Researcher: A lone histidine sits beside a run of acidic residues at this largely helical site on an Lsr2 family protein from Brevibacterium. The target sequence is: MARALIESIADDLDGTPITSDDEGRSLRFTLDRVTYEIDLTHDHIDELATALQPFIAVARKRRVASSRQPRSHRDKEQLDAIRRWAREAGYEVSDHGRIPQAVEDAYSKAH

The binder is an antibody Fv, numbered sequentially along each chain, and it starts as: VH: EVTLKESGPALVKPTQTLTLTCTFSGFSLSTFGMGVGWIRQPPGKALEWLANIFYSNSKYYNPSLKNRLTISKDTSKNQVVLTMTNMDPVDTATYYCARIYLTTIDVWGQGTMVTVSS VL: DIQMTQSPSSLSASVGDRVTITCLASEDIYLNLAWYQQKPGKAPKLLIYAAIVLASGVPSRFSGSGSGTDYTLTISSLQPEDFATYYCQQDRSKVWTFGGGTKVEIK

Modelled complex:
Amino acid sequence: MARALIESIADDLDGTPITSDDEGRSLRFTLDRVTYEIDLTHDHIDELATALQPFIAVARKRRVASSRQPRSHRDKEQLDAIRRWAREAGYEVSDHGRIPQAVEDAYSKAH
Amino acid sequence: EVTLKESGPALVKPTQTLTLTCTFSGFSLSTFGMGVGWIRQPPGKALEWLANIFYSNSKYYNPSLKNRLTISKDTSKNQVVLTMTNMDPVDTATYYCARIYLTTIDVWGQGTMVTVSS
Amino acid sequence: DIQMTQSPSSLSASVGDRVTITCLASEDIYLNLAWYQQKPGKAPKLLIYAAIVLASGVPSRFSGSGSGTDYTLTISSLQPEDFATYYCQQDRSKVWTFGGGTKVEIK
């Protein structure tokens, strides 16, 4: 029997563990040209939605540039984390495609 | 077209458990921001909110009835179920289910009258 | 819980009159307020959400205004089909509450 990989994140406001999609998820939002990513329990997602509702109600909905659903959310998050780390460490990495072996090797040594 | 329909018994005896089913069409409860709520109205009286359930399985209950209410969903069947225990004649009301988008109740079911009498 | 005090509880008015219904919240609700119309024997119908936004298909004679704790529904020129009970509802907290309702009768 294959062992399931359990992703563990925590709510960024209060540290509550999030061990499944039933408890919460990662969410992106953009103010003007800056995009933020936040990990929230569903209670906090609902609070954010409530605070935003009066603005959403009068705003004009804009179509975002299309993105394909990743084949695995876990795989995409892992790749994005490696790319993010690599850029901070000074490596040149594209936003898409294969991660260079040198970058993967450096990531493995540092983690 | 978005529709919701309540189903369940029209007559319940005191102390019994009421089970109501909301069957809906024209939307999916798996869509971000979607929810279904239950509201009741005693004859000639004001609306009273009972419970909400959202796409995320977040659940919210009227605290004055919290010990008596359970809400659940079956997204594949387009159904939401409300269970209310220990029914009393004061619980006689029309029970509505309704669609919620984010925080807004935007479509109501026709309602079902539930009478609680001995 | 956020209490909603709706006034008046009932009113009578003539066709063409301007009608004003108020809701007072026990604390700031930050425009998280909806108005519903309910005709006898029917389910409620959404009129206004986010305090000021008309729902699809609602006549422009209906308007919402207010901020903080004080909110108002206005019917600028009352029509015979506006005979109904009107409810406000806050959706600011996780516990939703309705006002007591305002019955509008046409003279």

Modeller: The structures and binding effects, however believable, are all computed, and none is measured.

Researcher: The first candidate is light Arg92Tyr, in CDR-L3, where the arginine only grazes target Thr50 and Ala51. What happens?

Modeller: Predicted affinity falls, and the starting design remains the baseline. No reliable pose emerges for the candidate, and the arginine's faint contacts don't explain the loss.

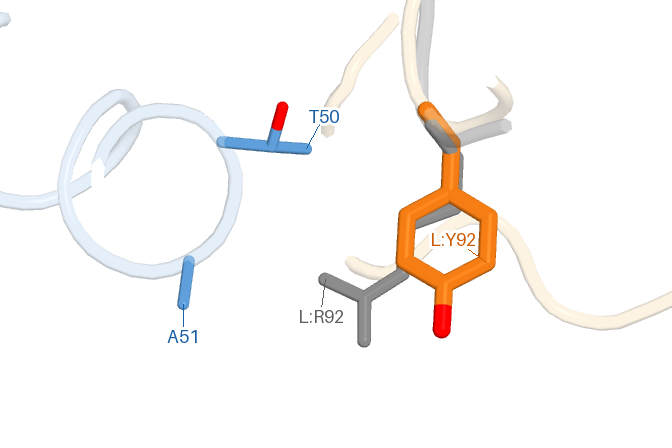
Light Arg92Tyr beside target Thr50 and Ala51, with the old side chain gray, the new one orange and target residues blue. Throughout, dashed lines are the polar contacts of just the one model drawn; the description keeps to bonds found in a majority of the models.

Researcher: Heavy Thr104, in CDR-H3, hydrogen-bonds to target Gln53. What about Thr104Gln?

Modeller: The modelled interaction gets much weaker, so threonine stays. The candidate's placement is uncertain. Glutamine can also form hydrogen bonds, but it may be too long for this spot.

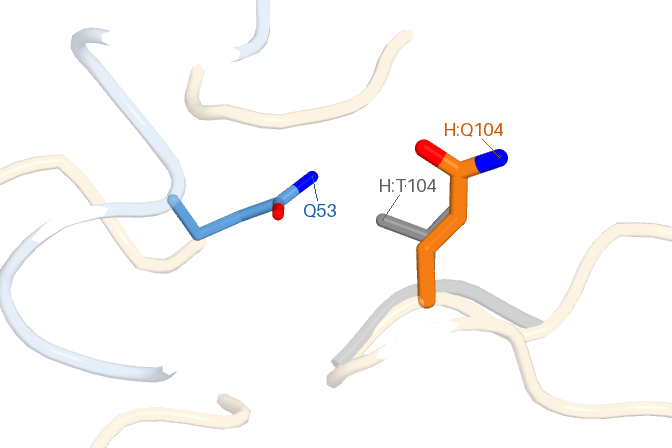
Heavy Thr104Gln with target Gln53.

Researcher: In CDR-H2, heavy Ser56 rests against target His42. How does Ser56Leu fare?

Modeller: It is predicted to impair binding and is dropped. Without a dependable pose, I can only suggest that leucine is too bulky beside the histidine.

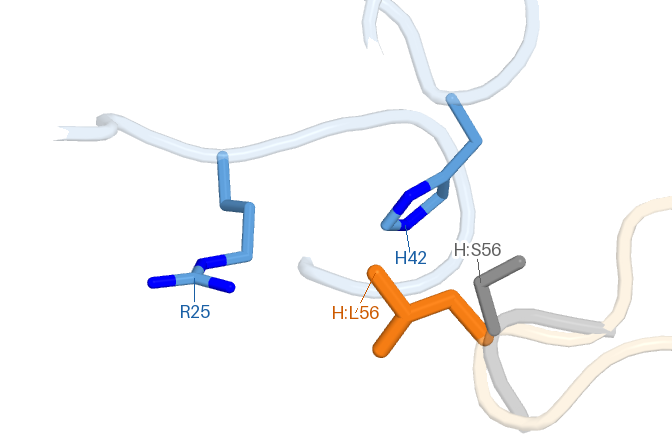
Heavy Ser56Leu, laid onto the earlier design's pose, with target Arg25 and His42.

Researcher: Heavy Tyr60, in the same loop, hydrogen-bonds to target Asp43 and Asp46 and lies against the latter. What does Tyr60Asn do?

Modeller: That candidate is expected to be a far weaker binder, so tyrosine remains. Its contacts can't be assigned with confidence, but asparagine probably lacks the reach and the broad surface that the ring supplies.

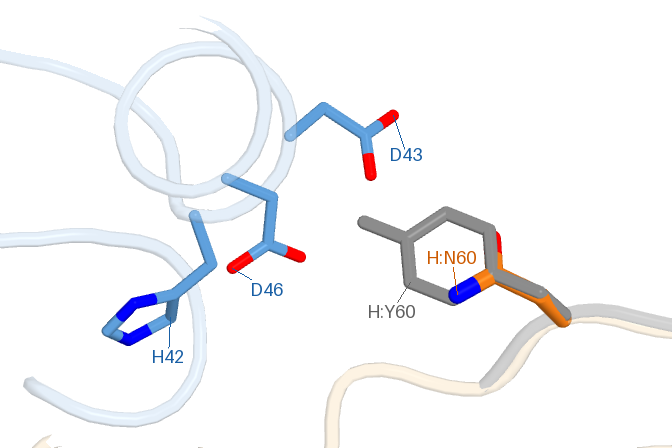
Heavy Tyr60Asn, laid onto the earlier design's pose, with target His42, Asp43 and Asp46.

Researcher: Heavy Thr103, in CDR-H3, sits against target Thr50. What about Thr103Met?

Modeller: Predicted affinity rises, and this becomes the baseline. Methionine keeps the contact with target Thr50 and adds Asp46 and Ala49, although light Asn32 stops pressing on target Pro54. The long, flexible side chain probably helps by covering neighbouring turns of the helix.

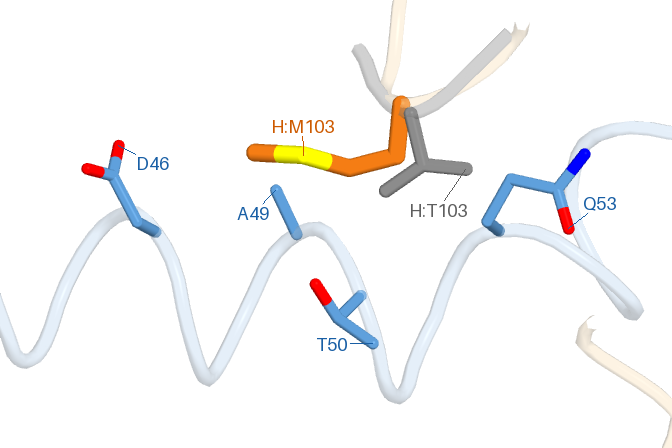
Heavy Thr103Met with target Asp46, Ala49, Thr50 and Gln53.

Researcher: Light Tyr49, a framework residue, leans on target Ala57. How does Tyr49Leu compare?

Modeller: Predicted affinity is about the same, so the baseline keeps tyrosine. Leucine only brushes target Gln53 and Ala57, while heavy Phe32 picks up a contact with target Arg25. The tyrosine ring seems dispensable here.

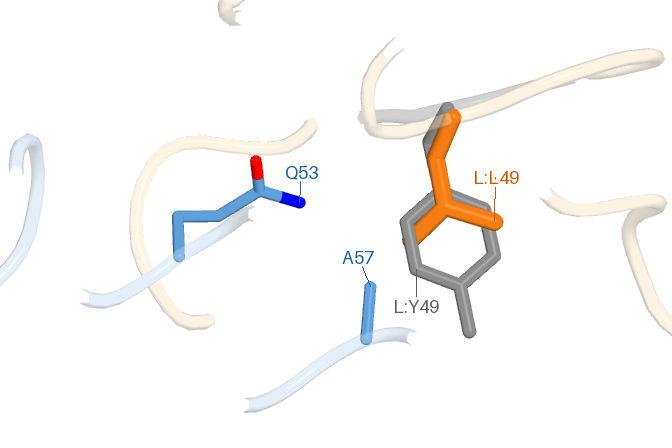
Light Tyr49Leu with target Gln53 and Ala57, the old binder laid onto the new pose.

Researcher: Heavy Phe32, in CDR-H1, nestles against target Leu27 and Ile45. What follows from Phe32Val?

Modeller: Predicted affinity falls sharply, and the change is discarded. There is no trustworthy pose, but valine is probably too short to span that hydrophobic patch, which joins a strand to a helix.

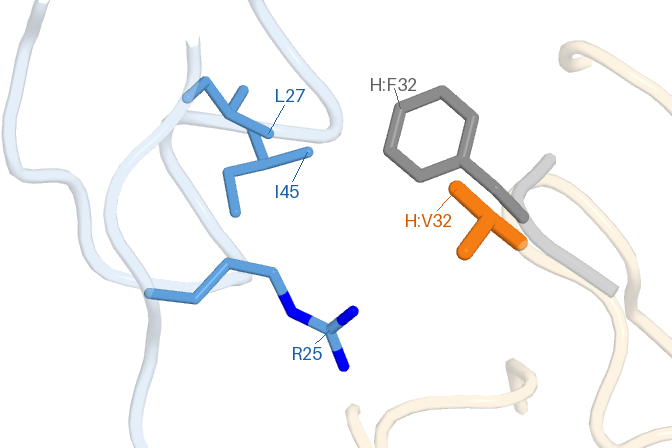
Heavy Phe32Val with target Arg25, Leu27 and Ile45.

Researcher: Light Arg92Tyr comes up again, now alongside heavy Met103. What comes of replacing the arginine that skims target Thr50 and Ala51?

Modeller: The modelled interaction gets weaker, and arginine stays. Tyrosine makes only glancing contact with target Thr50. Heavy Leu102 gains packing against target Ile56, but light Asn32 loses its hydrogen bond to the backbone of target Thr50. The ring may be unsettling that nearby bond.

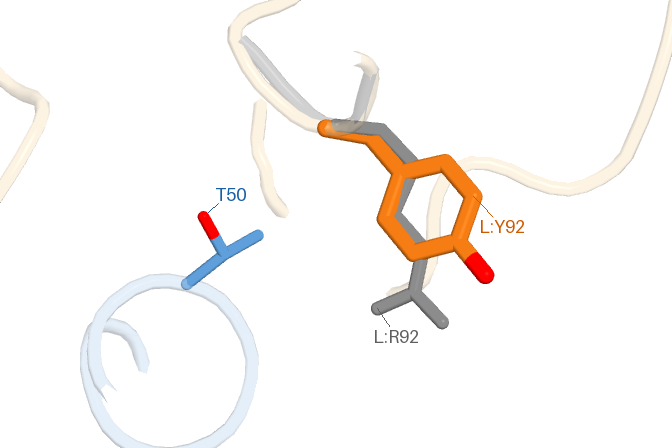
Light Arg92Tyr with target Thr50, the old binder laid onto the new pose.

Researcher: Heavy Ser58, in CDR-H2, hydrogen-bonds to target Asp46. What about Ser58Asn?

Modeller: It is predicted to improve binding and joins heavy Met103 in the baseline. Asparagine still bonds to target Asp46, adds hydrogen bonds to Asp43 and the backbone of His42, and also lies against that histidine. Its amide reaches farther than a serine hydroxyl and carries separate donor and acceptor groups, which likely lets it engage several partners.

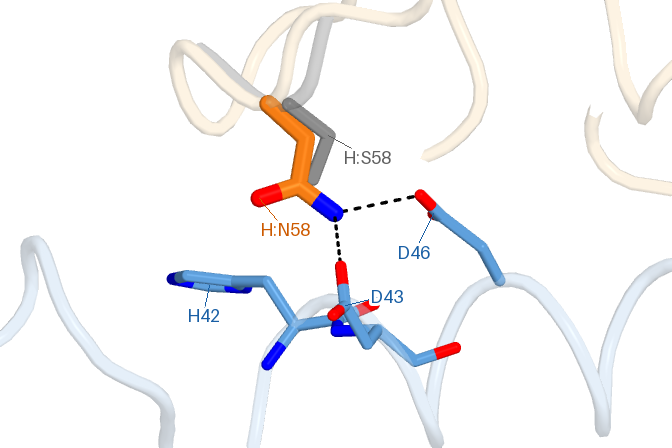
Heavy Ser58Asn with target His42, Asp43 and Asp46.

Researcher: Back at heavy Thr104, with its hydrogen bond to target Gln53, what does Thr104Val do?

Modeller: The modelled interaction is essentially unchanged, and threonine is retained. Valine rests against target Gln53 without the hydrogen bond. It has nearly threonine's shape, so taken with the glutamine candidate, this suggests that compact size matters more than the bond.

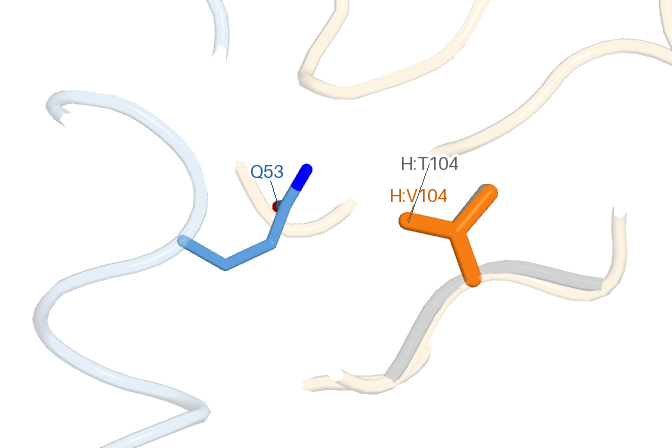
Heavy Thr104Val with target Gln53.

Researcher: And heavy Tyr60Glu, replacing the tyrosine that bonds to target Asp43 and Asp46 and covers part of Asp46?

Modeller: This is expected to be a weaker binder and isn't carried forward. Glutamate puts a negative charge near target Asp43. Packing is also lost between heavy Met103 and target Ala49, and between light Lys94 and target Glu47. Repulsion plausibly contributes, but neutral asparagine also fares poorly, so losing the tyrosine itself probably matters.

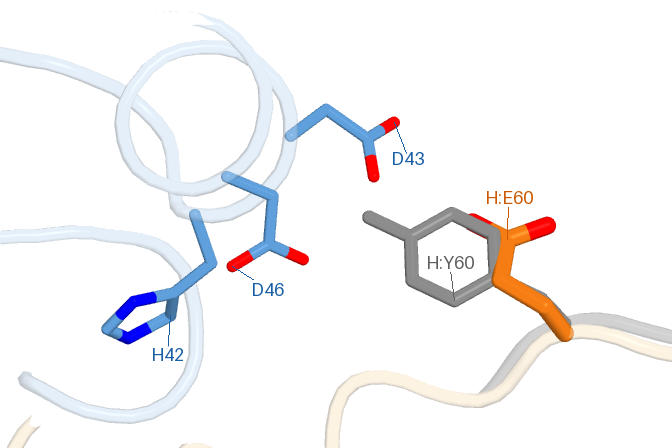
Heavy Tyr60Glu with target His42, Asp43 and Asp46.

Researcher: Heavy Phe32Val returns, this time with heavy Asn58 present. The ring still lies on target Leu27 and Ile45. What is the result?

Modeller: Predicted affinity falls, so phenylalanine stays. Valine gives up both contacts and just grazes target Arg25. That supports the idea that this patch needs reach as well as hydrophobicity.

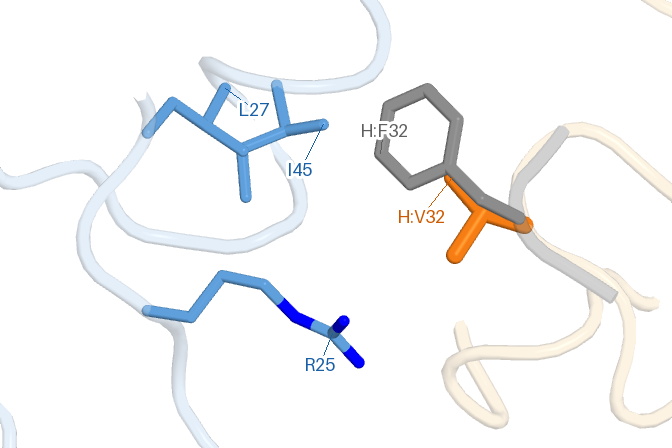
Heavy Phe32Val beside target Arg25, Leu27 and Ile45.

Researcher: Its neighbour, heavy Gly33, has no consistent contact with the target. How does Gly33Leu fare?

Modeller: The modelled interaction gets stronger, and the baseline takes on the leucine. It settles against target Ala49, whose small methyl group likely leaves room for a larger nonpolar partner that glycine cannot provide.

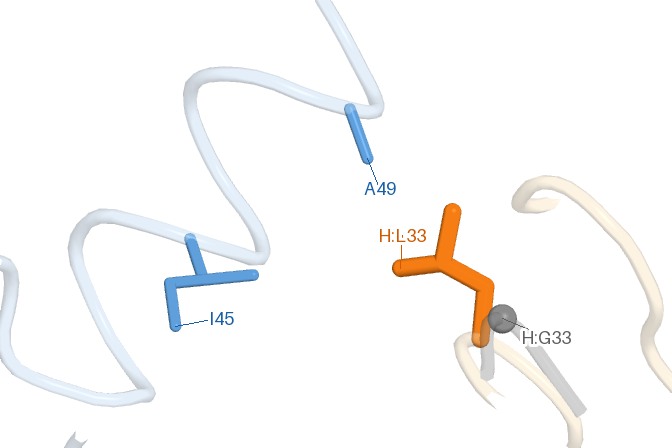
Heavy Gly33Leu with target Ile45 and Ala49.

Researcher: Light Asn32, in CDR-L1, now hydrogen-bonds to target Gln53 and the backbone of target Thr50. What about Asn32Asp?

Modeller: The change is predicted to impair binding and is left out. Aspartate touches target Pro54 but makes neither bond. It has a similar shape but lacks the amide's hydrogen-bond donor, which this position probably needs.

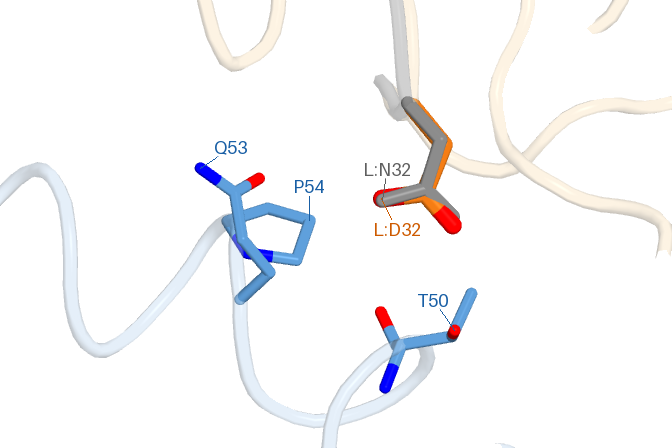
Light Asn32Asp with target Thr50, Gln53 and Pro54.

Researcher: Light Ala50, in CDR-L2, sits against target Pro54. What does Ala50Arg do?

Modeller: The candidate is expected to be a much weaker binder, so alanine remains. No convincing pose is available, though a long, charged side chain may simply not fit where a methyl group meets the proline ring.

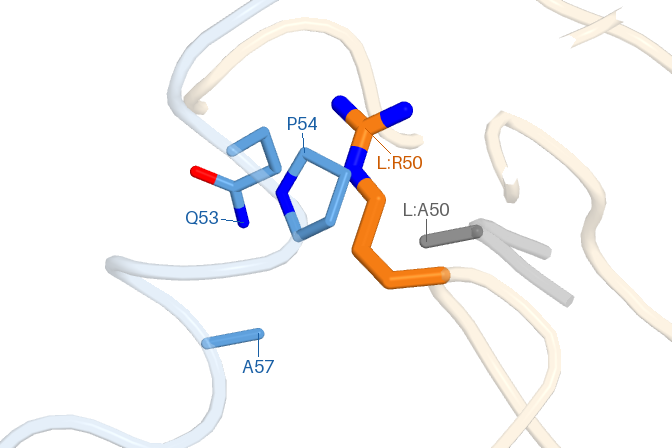
Light Ala50Arg with target Gln53, Pro54 and Ala57.

Researcher: Which design comes out best overall?

Modeller: The one carrying heavy Thr103Met, Ser58Asn and Gly33Leu. It is expected to be a far stronger binder than the start, and its interface is predicted with confidence. Its sequence is: VH: EVTLKESGPALVKPTQTLTLTCTFSGFSLSTFLMGVGWIRQPPGKALEWLANIFYSNNKYYNPSLKNRLTISKDTSKNQVVLTMTNMDPVDTATYYCARIYLMTIDVWGQGTMVTVSS VL: DIQMTQSPSSLSASVGDRVTITCLASEDIYLNLAWYQQKPGKAPKLLIYAAIVLASGVPSRFSGSGSGTDYTLTISSLQPEDFATYYCQQDRSKVWTFGGGTKVEIK

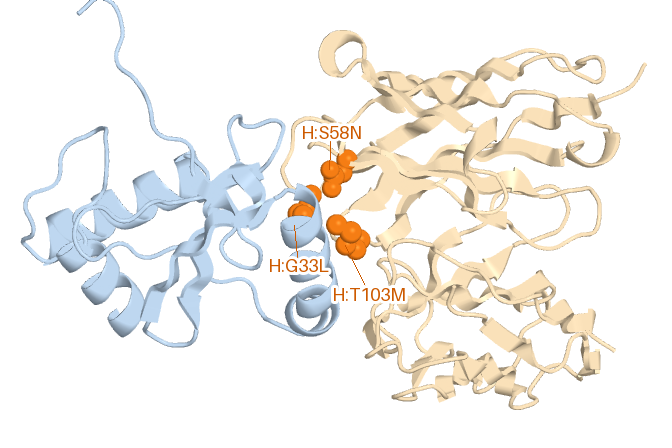
The whole final complex, with the target pale blue, the binder pale orange and the side chains that differ from the start as orange spheres.

Researcher: What does this target want from a binder, then?

Modeller: The predictions favor nonpolar side chains with enough reach: heavy Phe32 on target Leu27 and Ile45, heavy Leu33 on target Ala49, and heavy Met103 across target Asp46, Ala49 and Thr50. They also favor neutral hydrogen-bond donors, with heavy Asn58 and Tyr60 at the acidic end of the helix and light Asn32 at target Thr50 and Gln53. Light Lys94 adds a salt bridge to target Glu47, though no candidate tests its worth.

Compact residues are preferred at heavy 56, light 50 and heavy 104, where threonine or valine serves, while light 49 accepts either tyrosine or leucine. The predictions argue against lengthening those compact side chains, removing the rings at heavy 32 and 60, putting tyrosine at light 92, or placing a negative charge at heavy 60 or light 32.